User: A tryptophan stands out on one strand of my target, a cold-shock protein from Alphaproteobacteria. The binder is a 94-residue minibinder.

Target: MQKGNVAWFSAGKGFGFITPEGSSEDIYINIKIVRDAGFEALESGQAVGYETGEGQDGRPSVVKLTLL

Starting binder: NQDDDDEEDEIERLMMYIAYQLIRLRKYLQKKIKKAASEDPKSKYLKKLVKLFDQVIELMNELMDNPFTIEELRKYVKKIKEIKKALREAEKNQ

What kind of evidence are we discussing?

Advisor: Every structure and binding effect here comes from computation rather than measurement. The starting design has no reliably predicted pose, and serves as the first incumbent, the best design so far.

User: The first trial is A19K, in the binder's first helix, where Ala19 has no established contacts. Is the variant predicted to bind more strongly?

Advisor: No, more weakly. It also lacks a dependable pose, so contacts cannot explain why.

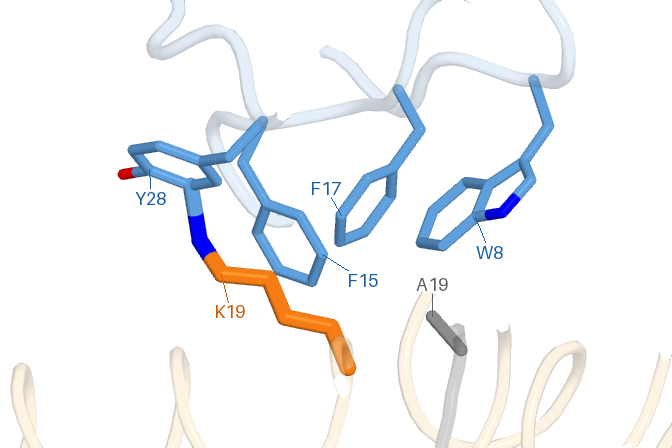
A19K beside target Trp8, Phe15, Phe17 and Tyr28, with the old side chain gray, the new one orange and target residues blue. These views use one predicted model apiece and draw its polar contacts as dashes; the text counts only contacts that most of the models share.

User: Binder Arg26, on the same helix, has no known partner either. Is predicted binding worse or better with R26Y?

Advisor: Worse. The pose stays uncertain, leaving no structural explanation.

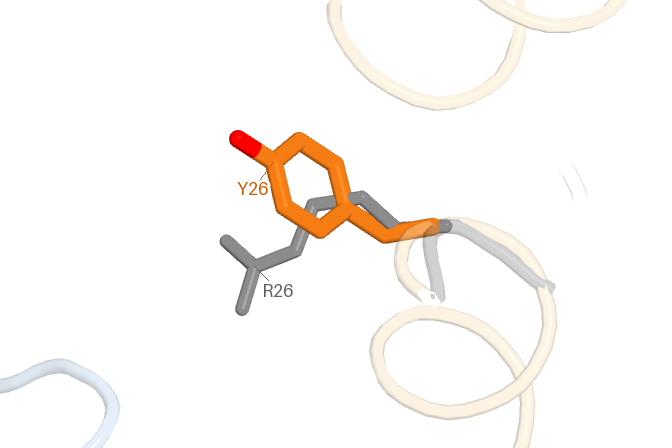
R26Y, with the old binder laid onto the new pose and no target residue close enough to draw.

User: M16I changes another first-helix residue without defined contacts. Would you tag its prediction better, worse or tie?

Advisor: Better, so it joins the incumbent. A credible pose emerges, with Ile16 against target Phe15 and Tyr28. A branched, less flexible side chain may give those rings a firmer surface to meet.

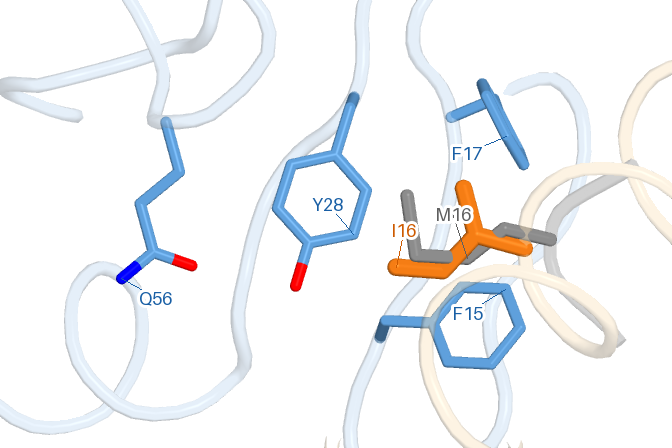
M16I with target Phe15, Phe17, Tyr28 and Gln56.

User: Binder Ala19 now touches target Trp8 and Phe15. Is predicted binding preserved with A19M?

Advisor: Preserved and improved, and the mutation is kept. Methionine meets the same rings, probably filling space that alanine leaves empty.

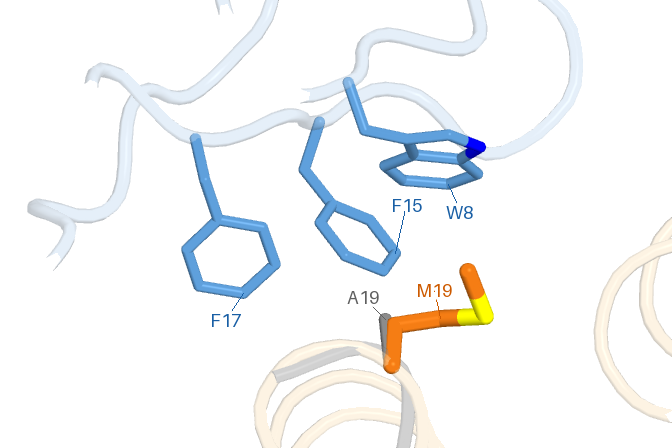
A19M with target Trp8, Phe15 and Phe17.

User: Binder Met15 rests against target Phe15. Is M15V a stronger binder in the model?

Advisor: No, far weaker, and the pose becomes unreliable. Valine may be too short to reach the target, and it is less suited to a helix.

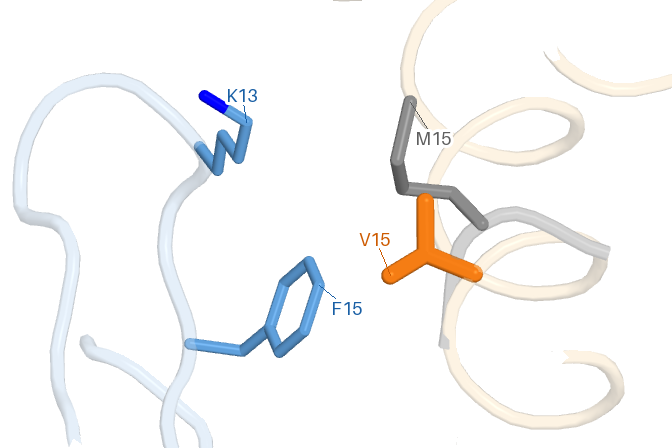
M15V with target Lys13 and Phe15.

User: Binder Lys27, in the first helix, hydrogen-bonds to target Thr19 and forms a salt bridge with target Asp26. Is predicted binding worse or better with K27R?

Advisor: Better, and it carries forward. Arginine retains those interactions and adds a hydrogen bond to the backbone of target Ser24, while binder Arg24 gains a salt bridge with target Glu25. The broad guanidinium group likely serves more partners at once than lysine's amine can.

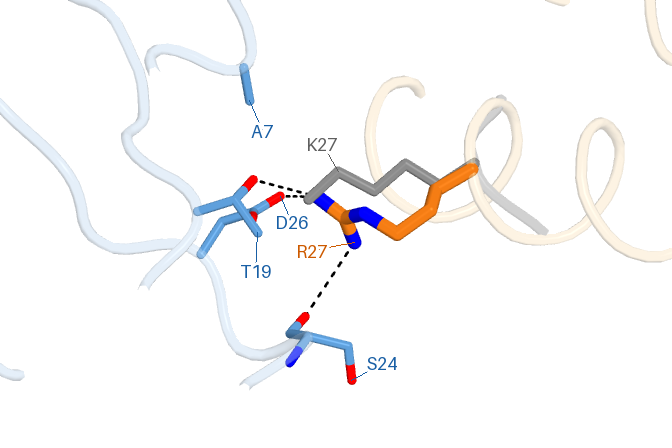
K27R with target Ala7, Thr19, Ser24 and Asp26.

User: Binder Lys34, farther along that helix, makes no lasting target contact. How do you tag the prediction for K34D?

Advisor: A tie, so the incumbent stays. Aspartate also remains clear of the target, presumably why reversing the charge matters little.

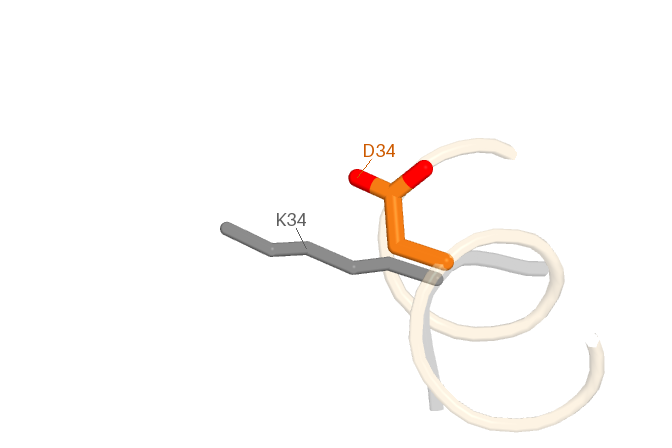
K34D, with no target residue near enough to draw.

User: Binder Ile23, in the first helix, lies against target Trp8 and Phe17. Does predicted binding survive I23V?

Advisor: It survives and improves, making a new incumbent. Valine keeps Trp8 but leaves Phe17. Meanwhile, binder Met64 gains contact with target Lys13, and binder Asn66 loses its backbone hydrogen bond to that lysine. The smaller residue may let the helix settle differently, though the contacts alone don't explain the gain.

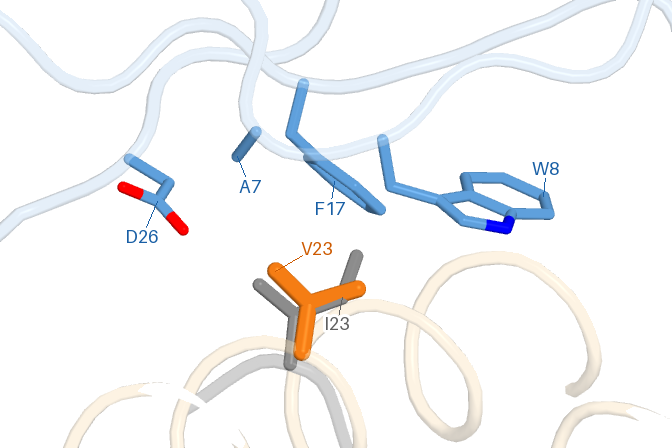
I23V with target Ala7, Trp8, Phe17 and Asp26.

User: Binder Met19 now spans target Trp8, Phe15 and Phe17, while Met64, in the second helix, touches target Trp8 and Lys13. Is M19T+M64N predicted to bind more strongly?

Advisor: No, more weakly. Threonine still meets the same rings, but Asn64 only grazes its partners, and binder Asn66 regains its backbone bond to Lys13. Smaller, polar residues probably cover the aromatic surface less well, although neither mutation can be blamed individually.

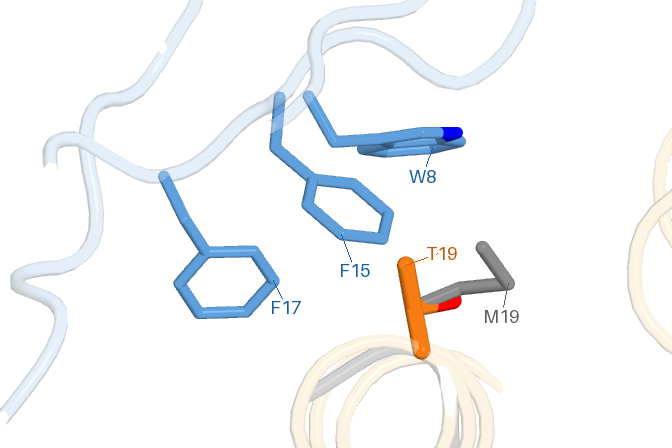
M19T with target Trp8, Phe15 and Phe17.

User: In the incumbent, binder Arg26 hydrogen-bonds to the backbone of target Ala7. Is predicted binding worse or better with R26Y in this setting?

Advisor: Much worse. Tyrosine finds no stable partner, and binder Arg27 loses its bond to the target's Ser24 backbone. Arginine's reach and hydrogen-bond donors seem to help secure this end of the interface.

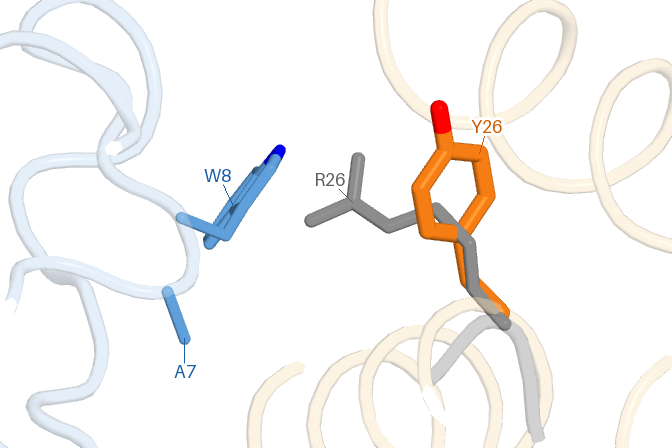
R26Y with target Ala7 and Trp8.

User: Binder Ile16 sits against target Phe15, Phe17 and Tyr28. What tag does the prediction give the reversion I16M?

Advisor: Worse, by a wide margin. Methionine keeps Phe15 and Tyr28 but misses Phe17. At target Lys13, binder Met64 loses contact and Asn66 regains its backbone bond. Together with the earlier trial at position 16, this suggests that shape matters as well as hydrophobicity.

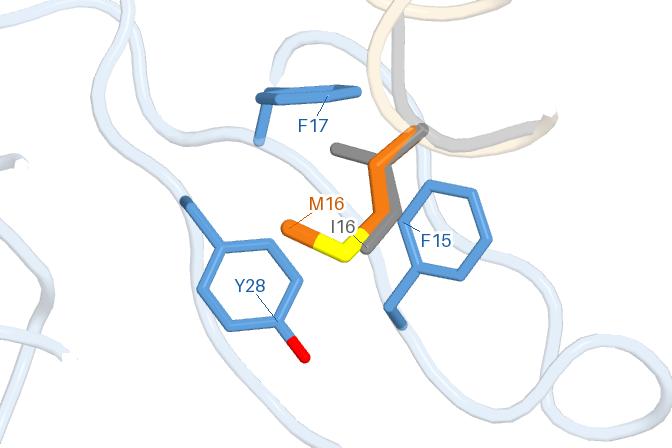
I16M with target Phe15, Phe17 and Tyr28.

User: Binder Met19 covers target Trp8, Phe15 and Phe17, and Val23 adjoins Trp8. Is predicted binding preserved with M19E+V23A?

Advisor: No, it falls sharply, and no trustworthy pose remains. Burying a charge against aromatic rings is probably costly, and alanine may leave a gap, but this trial cannot separate those effects.

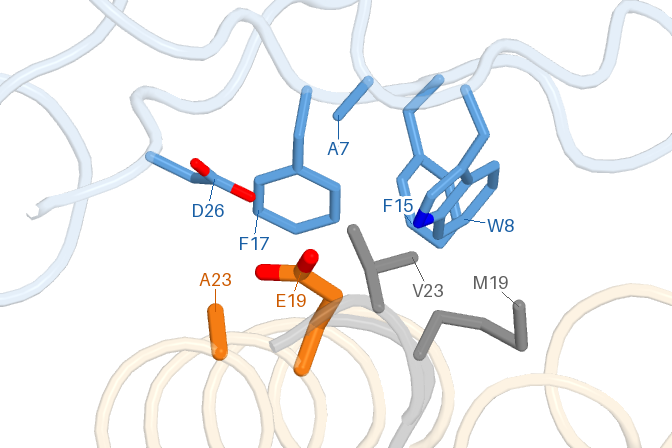
M19E+V23A with target Ala7, Trp8, Phe15, Phe17 and Asp26.

User: Binder Met64 contacts target Trp8 and Lys13. Is M64F expected to be stronger than the incumbent?

Advisor: No, weaker. Phenylalanine keeps Trp8 but trades Lys13 for target Ser10, while binder Met15 picks up target Phe15. A rigid ring may fit this edge less comfortably than a flexible chain.

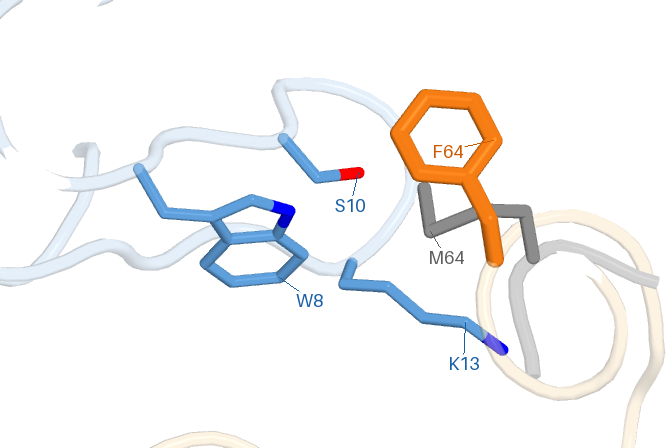
M64F with target Trp8, Ser10 and Lys13.

User: Neither binder Asp9, in the first helix, nor Pro67, in a loop, touches the target consistently. Is predicted binding worse or better with D9A+P67D?

Advisor: Better, and both mutations are kept. Ala9 stays out of contact, while Asp67 forms a salt bridge with target Lys13. Binder Asn66 recovers its backbone bond to that lysine as Met64 lets go of it. The charge pairing is a plausible cause, but neither mutation is tested alone.

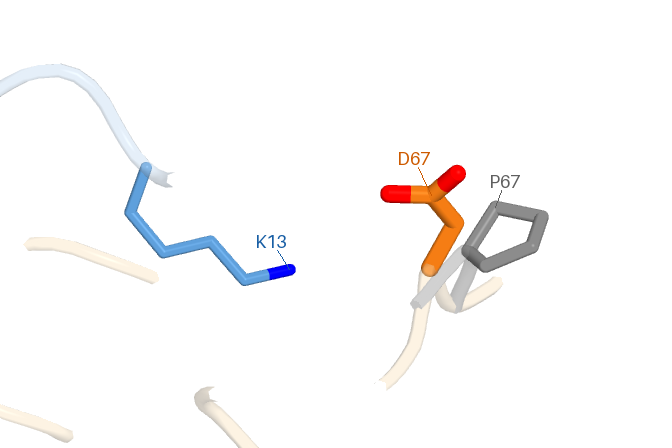
P67D with target Lys13.

User: M19A removes most of the binder side chain lying over target Trp8, Phe15 and Phe17. Is the prediction better, worse or a tie?

Advisor: Worse. Alanine borders the same rings but presumably buries less of them. An unchanged set of neighbors need not mean an equally good fit.

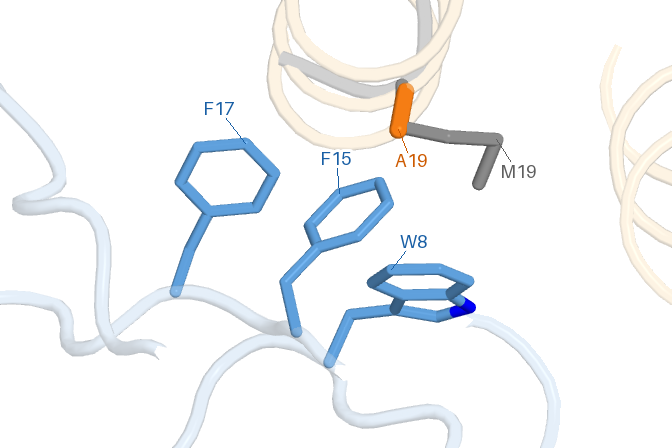
M19A with target Trp8, Phe15 and Phe17.

User: Binder Tyr20, in the first helix, leans on target Phe17 and Asp26 and hydrogen-bonds to target Glu25. Is predicted binding preserved with Y20R?

Advisor: Yes, essentially preserved, and the incumbent stands. Arginine still touches Phe17 and bonds to the backbone of Asp26, but gives up Glu25 and approaches the like charge of target Arg59. The gains and costs may cancel.

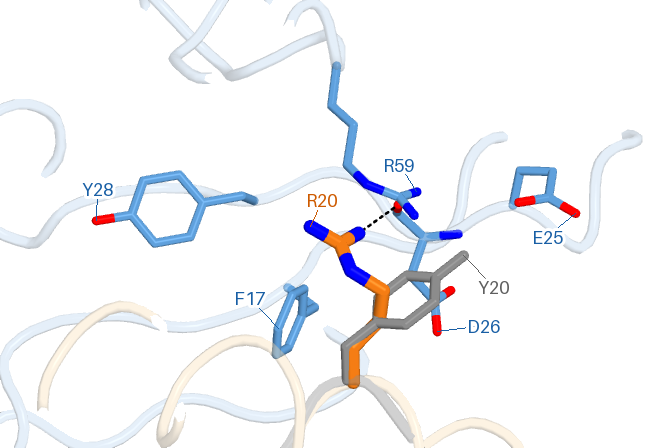
Y20R with target Phe17, Glu25, Asp26, Tyr28 and Arg59.

User: M19W also replaces the binder methionine spanning target Trp8, Phe15 and Phe17. Is this variant predicted to be stronger?

Advisor: No, far weaker. Tryptophan keeps Trp8 and Phe17 and hydrogen-bonds to target Asp26, but leaves Phe15. Binder Glu12 now reaches target Phe15 and Tyr28, while binder Ile16, Tyr20 and Val23 lose target Phe15, Glu25 and Trp8, respectively. The bulky ring appears to push the helix out of its seat.

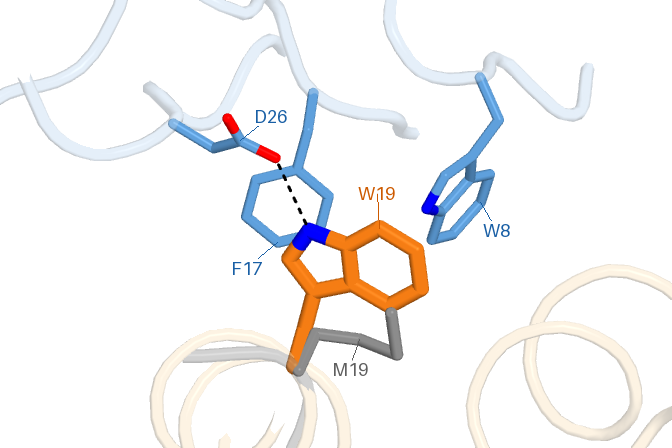
M19W with target Trp8, Phe17 and Asp26, the old binder laid onto the new pose.

User: Binder Met60, in the second helix, rests against target Trp8. Is predicted binding worse or better with M60I?

Advisor: Neither; it is about the same, so methionine stays. Isoleucine only brushes Trp8, suggesting that this contact contributes little.

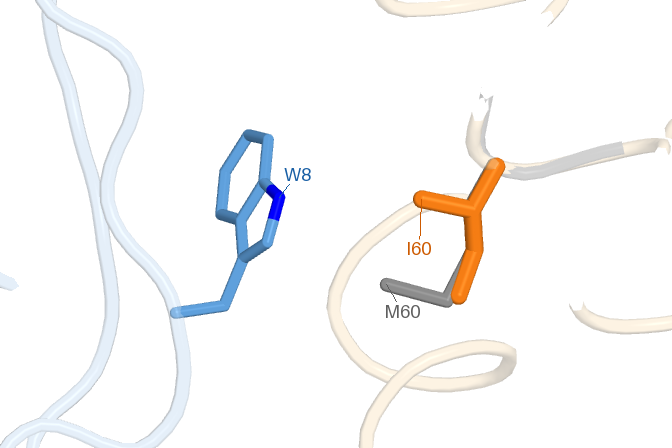
M60I with target Trp8.

User: Which design is best overall?

Advisor: The one carrying D9A+M16I+A19M+I23V+K27R+P67D. It is predicted to bind far better than the start, with a confidently modelled interface.

Final binder: NQDDDDEEAEIERLMIYIMYQLVRLRRYLQKKIKKAASEDPKSKYLKKLVKLFDQVIELMNELMDNDFTIEELRKYVKKIKEIKKALREAEKNQ

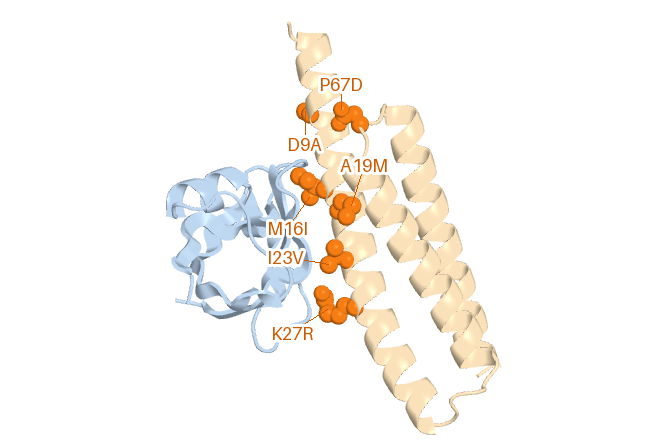
The whole final complex, with the target pale blue, the binder pale orange and side chains that differ from the start as orange spheres.

User: What does this target want from a binder?

Advisor: The predictions favor well-fitted aliphatic side chains over the target's aromatic patch of Trp8, Phe15, Phe17 and Tyr28. On the binder, that means branched isoleucine at 16, flexible methionine at 19 and compact valine at 23, flanked by methionines at 15 and 64.

Around that core, they favor polar partners. Binder Arg26 bonds to the target's Ala7 backbone, and Arg27 engages target Thr19, Ser24 and Asp26. Target Lys13 receives backbone hydrogen bonds from binder Leu63 and Asn66, plus a probably helpful salt bridge from Asp67. Binder positions 20, 34 and 60 tolerate the substitutions tried.

The predictions argue against valine at binder position 15, methionine at 16, aromatic rings at 19, 26 or 64, and alanine at 19. Polar or charged residues at 19 also look unfavorable, though that evidence comes from paired mutations or an uncertain pose.